# A minibinder against a bacterial tRNA-specific adenosine deaminase

This site posed a problem of mixed chemistry: a lysine-rich helix with exposed hydrophobic side chains lay beside a helix bearing glutamates. A binder had to cover the nonpolar surface while accommodating charges of both signs. The target was a tRNA-specific adenosine deaminase from a candidate bacterial phylum, and the binder had 82 residues.

Target sequence: MKKDDIYFMHLVLKEAKKAEKLGEIPIGALIVKDGKVIAKSFNKVEKKKSSIMHAEIDALMKAQKKIGSWRLNDCTIYINVEPCLMCTCAIILSRIKRVVFGCRNEKFGGIYSLVDVKNLKLNHKIEITEGVLKEESIKLLKDFFKNLRKKGEVVELV

Starting binder: NEEEEEEELSEEELERIFRKLLELIEELNSIDSDDPDDPETVRIVEELADLRLKIIRNGYAGAFVEYDENGKPYRIVKTRQQ

In silico complex, binder last:
């Protein structure tokens, strides 16, 4: 496990906790180029009233705006939870070089869970690292959903 | 069967590392700056990454503080690698 991956995943968890404070599922995302954070975001589905405003989508858009290109070659995206099918496709379309994530999203995950992205014949290949701060990511999600059940709310991980 | 390892940390040293790791996580979460390049954020996250590597090299995946019903910390839960 690389020190830099641990470093950036701690920053992702900090973003994820911002989502939690706003009643959002605690998912954060960072995009890194040349060792520098060029975009960061967290889940905003409820706040933006948008089913697609996931942390990954917002981070990708911010990075594209900052670089001035839809192509994010040589960028790494860090996410505390395996991206869903939608976000996995967005990552691939953006030409992201590498995806690093914490825990799996068994219900909606688009890298290893619903599909194995390595088995898809796509025009762009991504490098994948999983399990970075996995236990911390699992704990954060479990605490969030446990608290929602106490309040009688129903929210699904997407 | 690997016989040669780096010198192992004592249980006492590991316990101090776990406690320091949790203190740093709490400190990181208390920083209001939104800048990932904020000097305090950078210092804390660098130290977190170093400590995390040490516990991984000693067979641990993570650590959590458990709180009692009164909100007081009462134990550290250490998670071993599977």
């Amino acid at each position: 496990m690389k020190k830099d991956d641990i470093y950036f995943m701690h920053l992702v968890l900090k973003e994820a906790k911002k989502a939690e404070k706003l009643g959002e599922i605690p998912i954060g995302a960072l995009i890194v180029k040349d060792g520098k954070v060029i975009a960061k975001s967290f889940n905003k589905v409820e706040k933006k009233k948008s089913s697609i405003m996931h942390a990954e989508i917002d981070a990708l858009m911010k990075a594209q705006k900052k670089i001035g290109s839809w192509r994010l070659n040589d960028c790494t995206i860090y996410i505390n939870v395996e991206p869903c099918l939608m976000c996995t496709c967005a990552i691939i379309l953006s030409r992201i070089k590498r995806v690093v994530f914490g825990c799996r999203n068994e219900k909606f995950g688009g890298i290893y869970s619903l599909v194995d992205v390595k088995n898809l014949k796509l025009n762009h290949k991504i490098e994948i690292t999983e399990g970075v701060l996995k236990e911390e990511s699992i704990k954060l999600l479990k605490d969030f959903f446990k608290n929602l059940r106490k309040k009688g709310e129903v929210v699904e991980l997407v | 069967n690997e016989e040669e390892e780096e010198e192992e940390l004592s249980e006492e040293e590991l316990e101090r590392i776990f406690r320091k790791l949790l203190e740093l996580i709490e400190e990181l979460n208390s920083i209001d700056s939104d800048d990932p390049d904020d000097p305090e954020t950078v210092r804390i996250v660098e130290e977190l990454a170093d400590l995390r590597l040490k516990i991984i090299r000693n067979g641990y995946a993570g650590a959590f503080v458990e709180y009692d019903e009164n909100g007081k910390p009462y134990r550290i839960v250490k998670t071993r690698q599977q």

No experiment stood behind the structures or binding outcomes described here; all were predictions. Each trial made two changes to the running best, which was initially the starting binder.

## The second helix and its flanking loop and strand

Trial 1 combined Val42→Leu and Ala49→Met in the binder's second helix, and the predicted consequence was greatly weakened binding. Val42 had grazed target Tyr7, while Ala49 had nestled against target Lys3, Ile6 and Tyr7. The variant could not be placed reliably. Methionine may have been too long for the space alanine occupied.

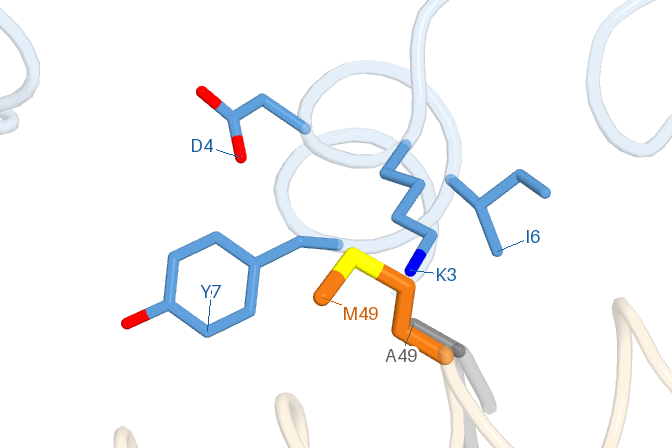
Ala49→Met near target Lys3, Ile6 and Tyr7, with the old side chain gray, the new one orange and target residues blue. These views use one predicted model apiece and draw its polar contacts as dashes; some don't hold up in repeat predictions, and the text doesn't count them.

In trial 2, the model indicated that Pro36→Leu in the loop and Phe64→Arg in the first strand severely weakened the interface. Pro36 had rested on target Val37 and Lys40, and Phe64 on target Glu135, Glu136 and Lys139. No dependable pose emerged. Losing proline's rigidity or phenylalanine's flat nonpolar face could have been responsible.

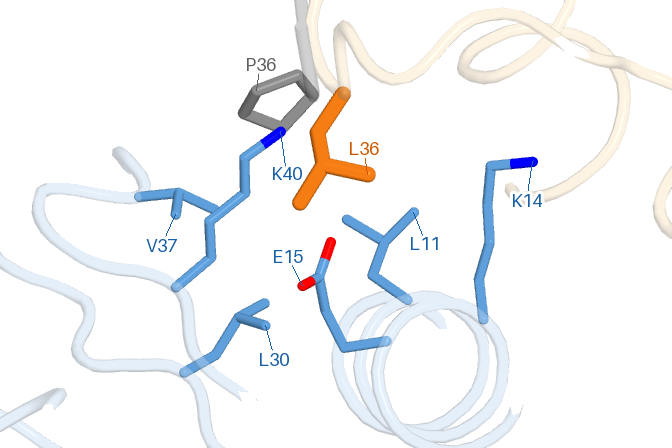
Pro36→Leu near target Leu11, Val37 and Lys40.

For trial 3, the computed effect of Asn29→Leu in the first helix and Asp34→Gly in the loop was strongly unfavorable. Asn29 had hydrogen-bonded to target Lys17, and Asp34 had formed salt bridges with target Lys18 and Lys40. Neither replacement could offer those polar interactions, which may explain why the binder's position became uncertain.

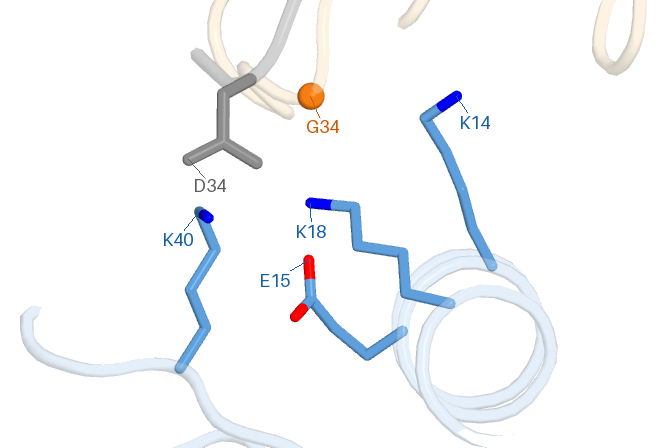
Asp34→Gly near target Lys14, Glu15, Lys18 and Lys40, with the variant laid onto the earlier pose.

In trial 4, Glu46→Thr in the second helix and Gly62→Arg in the first strand left the predicted hold much looser. Glu46 had paired with target Lys3 and leaned on Tyr7, while Gly62 had skimmed target Glu136. The binder moved to a different pose, with Thr46 hydrogen-bonding to target Glu24 and Arg62 brushing target Glu153, Val155 and Leu157. Lost charge pairing or added bulk may have dislodged it.

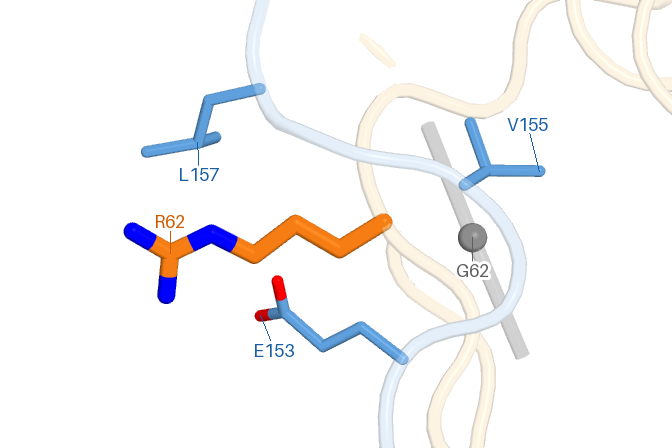
Gly62→Arg near target Glu153, Val155 and Leu157, with the old binder laid onto the new pose.

The predicted binding call for trial 5, Leu48→Met and Arg52→His in the second helix, was a gain. Methionine kept leucine's contact with target His10. Histidine stayed against target Ile6 and Leu133 but gave up arginine's salt bridge to Glu136, which instead gained a hydrogen bond from the backbone of binder Ala63. Binder Val45 also reached target His10, although Leu28 lost its backbone bond to target Lys14. A more compact residue at 52 may have let the surfaces settle together. Both changes were carried forward.

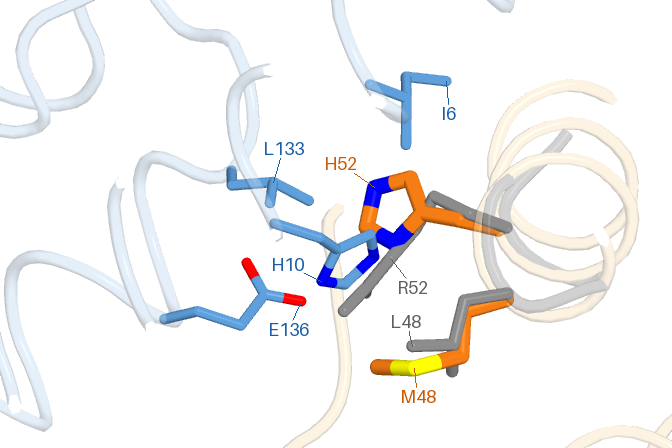
Arg52→His and Leu48→Met near target Ile6, His10, Leu133 and Glu136.

## Both ends of the contact surface

According to the prediction for trial 6, the variant with Glu3→Asp near the N-terminus and Asn29→Asp in the first helix bound about as well as the running best. Binder position 3 had no lasting target contact either way. Asp29 turned a faint contact with target Lys17 into a salt bridge, but binder Val45 slipped off target His10. An exposed ion pair competes with water and may have added little. Neither change was kept.

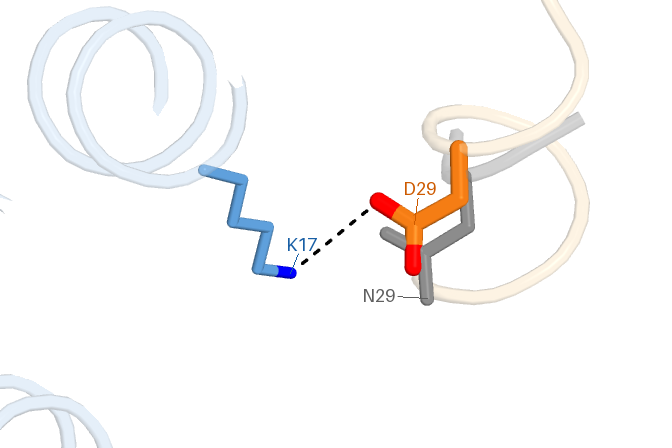
Asn29→Asp beside target Lys17.

Trial 7 introduced Ile44→Val and Ile56→Trp in the second helix, and the predicted consequence was strengthened binding. Position 44 stayed clear of the target. Ile56 had only just reached target Met1, whereas tryptophan lay against it. Binder Leu53 also gained contact with that methionine, and binder Glu66 paired with target Lys139. The broad indole ring plausibly covered more nonpolar surface, though it was not tested alone. Both changes entered the running best.

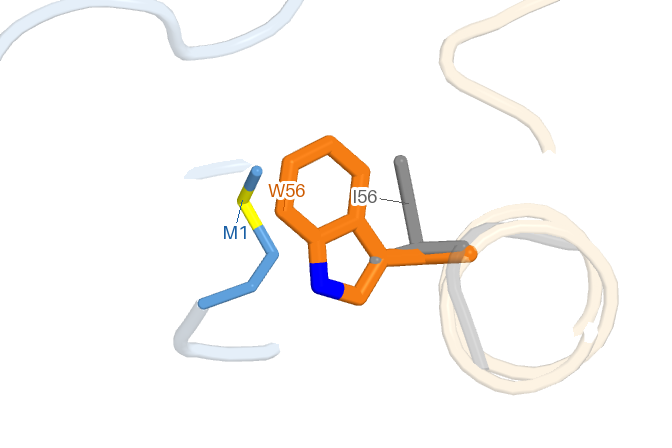
Ile56→Trp beside target Met1.

In trial 8, the model indicated that Pro36→Val in the loop and His52→Glu in the second helix weakened the interface. Valine retained proline's contacts and added target Leu11. Glu52 kept target Ile6 but lost Leu133 and brought a negative charge near target Glu136, whose bond to the binder's Ala63 backbone disappeared. Repulsion was a likely contributor.

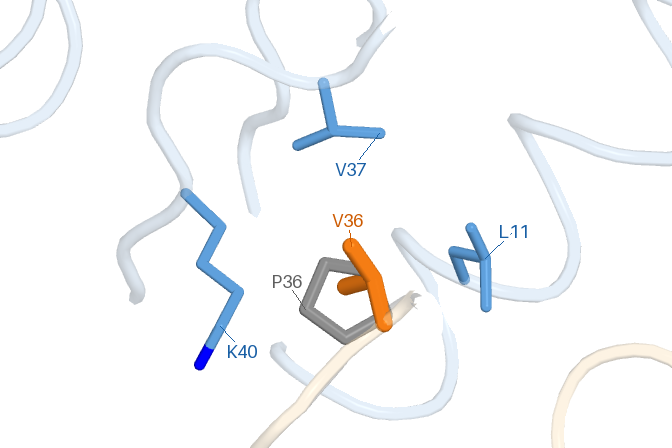
Pro36→Val near target Leu11, Val37 and Lys40.

## Along the target's N-terminal helix

For trial 9, the computed effect of Val45→Ala and Glu46→Lys, neighbors in the second helix, was unfavorable. Both still touched target Tyr7, but alanine no longer reached target His10, and lysine could not form the salt bridge to target Lys3. Reduced packing and reversed charge could each have mattered.

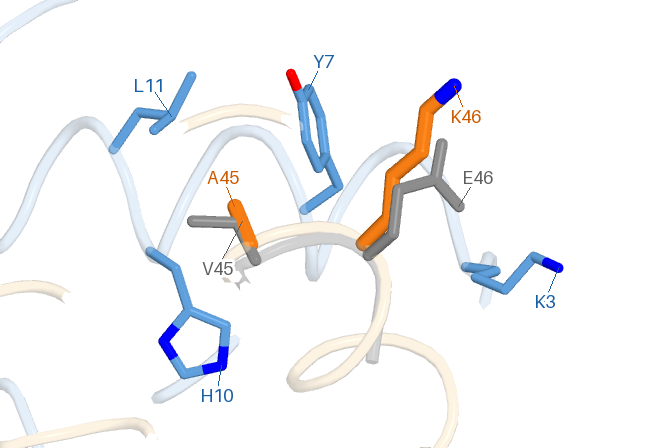
Val45→Ala and Glu46→Lys near target Lys3, Tyr7, His10 and Leu11.

In trial 10, Asn29→Asp in the first helix and Ala61→Pro in the first strand left the predicted hold looser. Asp29 replaced a hydrogen bond to target Lys17 with a salt bridge, while Pro61 lost alanine's light contact with target Glu135. Since Asp29 had been tolerated in trial 6, suspicion fell on proline, which restricts the backbone and lacks the amide hydrogen used in strand pairing.

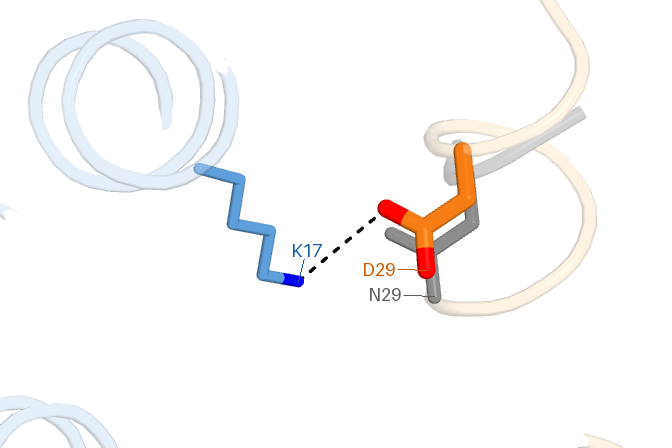
Asn29→Asp next to target Lys17.

The predicted binding call for trial 11, Leu53→Glu in the second helix and Phe64→Tyr in the first strand, was a large loss. Tyrosine preserved the ring's contact with target Lys139. Leu53 had fitted against target Met1, Lys3 and Ile6, but glutamate only grazed the latter two. Binder Glu46 and Asp50 also lost interactions with target Lys3. A carboxylate probably suited this largely nonpolar patch poorly, despite the nearby lysine.

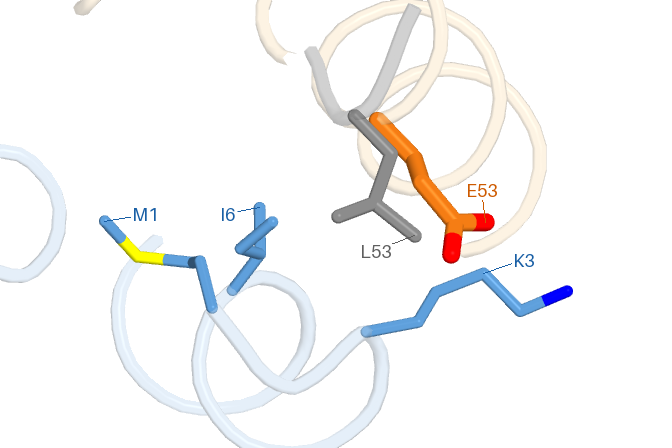
Leu53→Glu near target Met1, Lys3 and Ile6.

According to the prediction for trial 12, the variant with Glu46→Leu in the second helix and Thr79→Met in the second strand bound worse than the running best. Met79 touched target Glu135 as threonine had, and Leu46 still lay against target Tyr7. The only interaction lost was the salt bridge to target Lys3, suggesting that packing could not substitute for charge at 46.

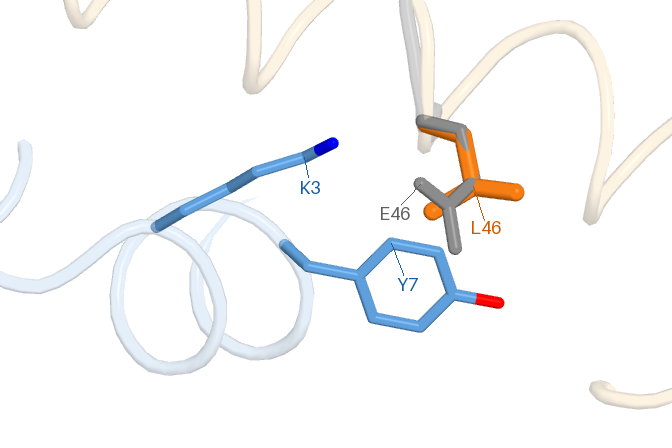
Glu46→Leu near target Lys3 and Tyr7.

Trial 13 paired Thr41→His with Ala49→Met in the second helix, and the predicted consequence was greatly weakened binding. Thr41 had lightly touched target Leu11, and Ala49 had sat close against target Lys3, Ile6 and Tyr7. No reliable complex resulted. Met49 had now given this outcome with two different partners, supporting the inference that it caused crowding.

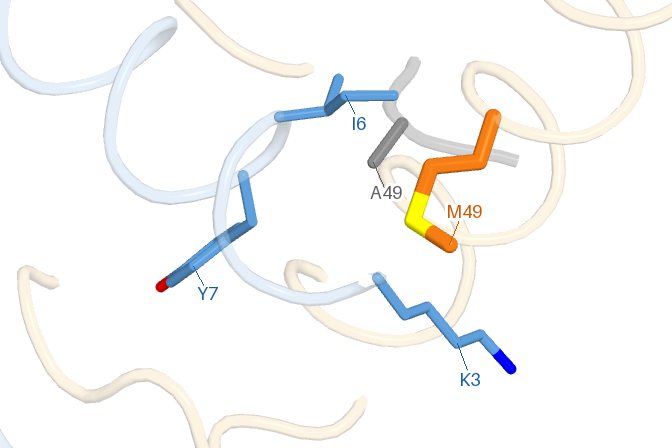
Ala49→Met beside target Lys3, Ile6 and Tyr7.

In trial 14, the model indicated that Glu46→Tyr in the second helix and Val65→Gln in the first strand severely weakened the interface. Tyrosine lay against target Lys3 and Tyr7 without supplying a salt bridge. Gln65 lost valine's faint contact with target Lys139, and binder Ala63 and Glu66 lost their bonds to target Glu136 and Lys139. A disturbed strand may have compounded the missing charge.

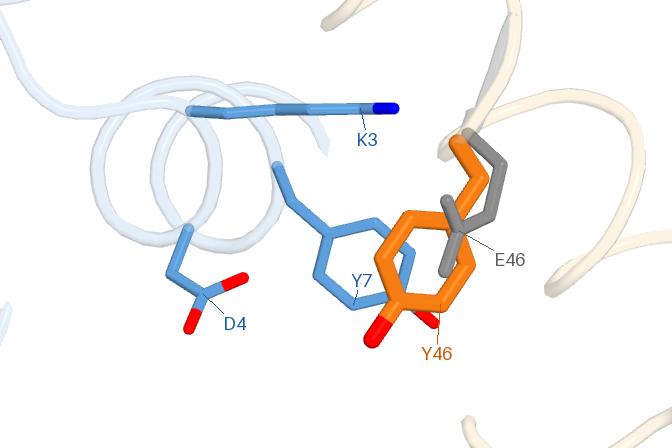
Glu46→Tyr near target Lys3, Asp4 and Tyr7.

For trial 15, the computed effect of Met48→Trp in the second helix and Ala61→Gly in the first strand was strongly unfavorable. Met48 had rested on target His10, and Ala61 had brushed target Glu135. The variant found no convincing placement. A rigid indole may not have fitted where a flexible chain had, and glycine may have loosened the strand.

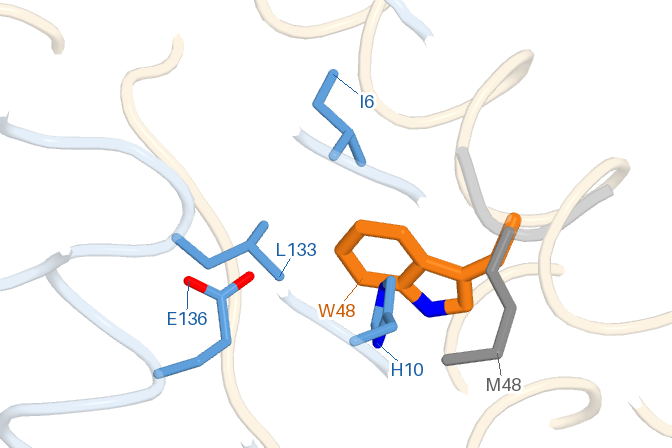
Met48→Trp near target Ile6, His10, Leu133 and Glu136.

## Around target Lys14 and His10

In trial 16, Leu28→Tyr in the first helix and Met48→Leu in the second left the predicted hold essentially as it was. Leu28 had scarcely met target Lys14, whereas Tyr28 lay against target His10 and Lys14 and hydrogen-bonded to both. Leu48 touched that histidine as methionine had. Binder Pro36 and Glu66 lost contacts with target Lys40 and Lys139, perhaps offsetting the additions. The running best was retained.

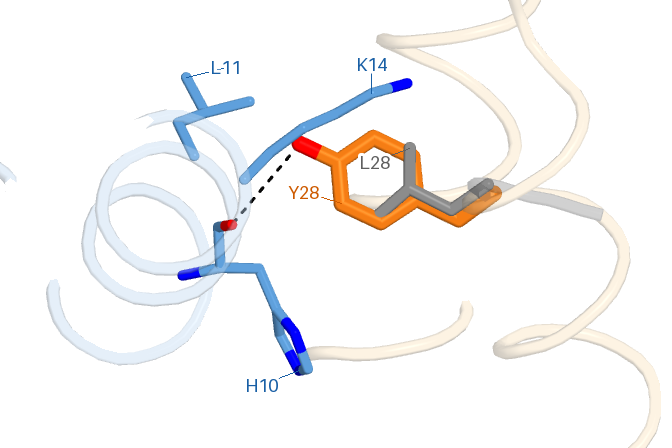
Leu28→Tyr near target His10, Leu11 and Lys14.

The predicted binding call for trial 17, Ile31→Gln in the loop and Ala61→Arg in the first strand, was a loss. Arginine gained a salt bridge with target Glu135. Gln31 lost isoleucine's backbone hydrogen bond to target Lys14, although binder Ser33 supplied one instead. Binder Val45 and Glu66 parted from target His10 and Lys139, so the new ion pair may have come at the expense of the wider fit.

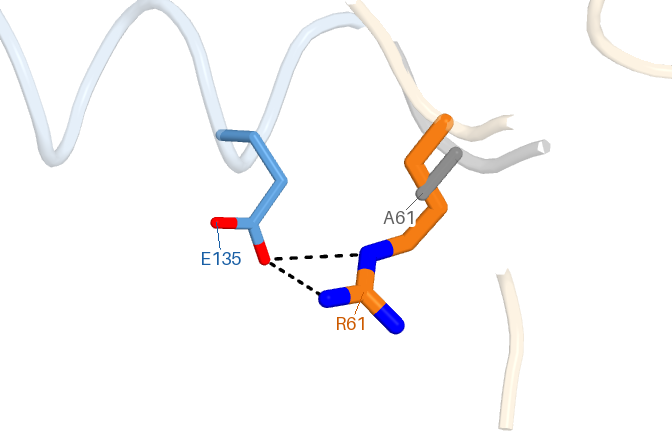
Ala61→Arg beside target Glu135.

According to the prediction for trial 18, the variant with Pro36→Asp in the loop and His52→Asp in the second helix bound worse than the running best. Asp36 traded target Val37 for Leu11 and formed a salt bridge with target Lys40. Asp52 hydrogen-bonded to target His10 but, like Glu52 earlier, lost target Leu133 and sat near Glu136. The repetition suggested that an acid was unwelcome at 52, though both trials also replaced Pro36.

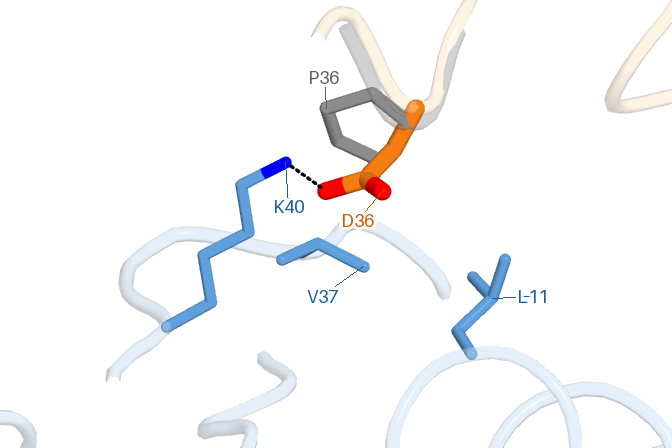
Pro36→Asp near target Leu11, Val37 and Lys40.

Trial 19 combined Ser33→Gln in the loop with Val45→Ser in the second helix, and the predicted consequence was weakened binding. Position 33 only skimmed target Lys14 before and after. Ser45 kept target Tyr7 but lost His10, as Ala45 had, and binder Asn29 lost its bond to target Lys17. Valine's branched, nonpolar side chain probably filled the space between the two target rings better.

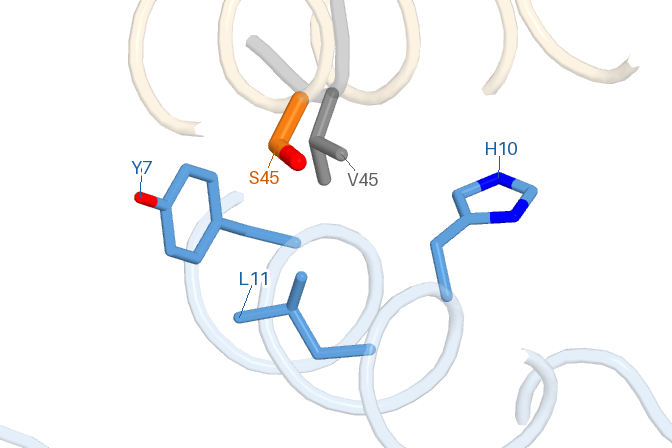
Val45→Ser near target Tyr7, His10 and Leu11.

## The whole interface

The best design overall came from trial 7 and carried Ile44→Val, Leu48→Met, Arg52→His and Ile56→Trp. It was predicted to bind better than the starting binder, with a confidently modelled interface.

Final binder: NEEEEEEELSEEELERIFRKLLELIEELNSIDSDDPDDPETVRVVEEMADLHLKIWRNGYAGAFVEYDENGKPYRIVKTRQQ

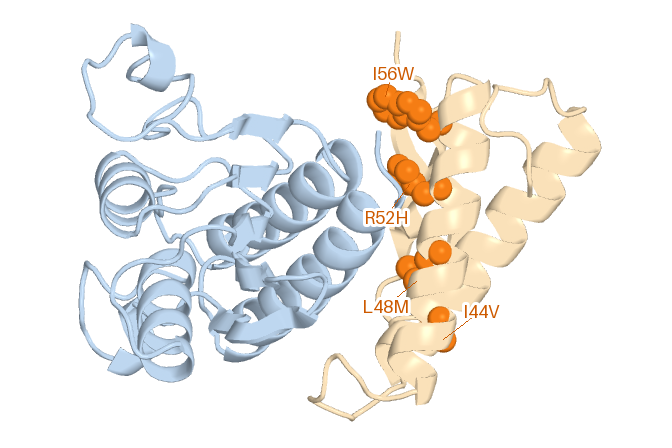
The final complex, with the target pale blue, the binder pale orange and side chains that differ from the start as orange spheres.

Because changes came in pairs, individual preferences remained inferences. The predictions favored a binder whose second helix carried the interface with closely sized side chains: valine at 45 against target Tyr7 and His10, methionine or leucine at 48, small alanine at 49, histidine at 52 against target Ile6 and Leu133, and leucine at 53 with tryptophan at 56 over target Met1.

Around this core, the favored design answered the target's lysines with polar partners: Glu46 and Asp50 for Lys3, asparagine or aspartate at 29 for Lys17, and Asp34 for Lys18 and Lys40. Pro36 in the loop and Phe64 in the strand supplied packing at the flanks. The predictions argued against bulk at 49, tryptophan at 48, a smaller residue at 45, acids at 52 or 53, and removing the negative charge at 46. Extra peripheral salt bridges brought no predicted gain in variants that gave up packing at the center.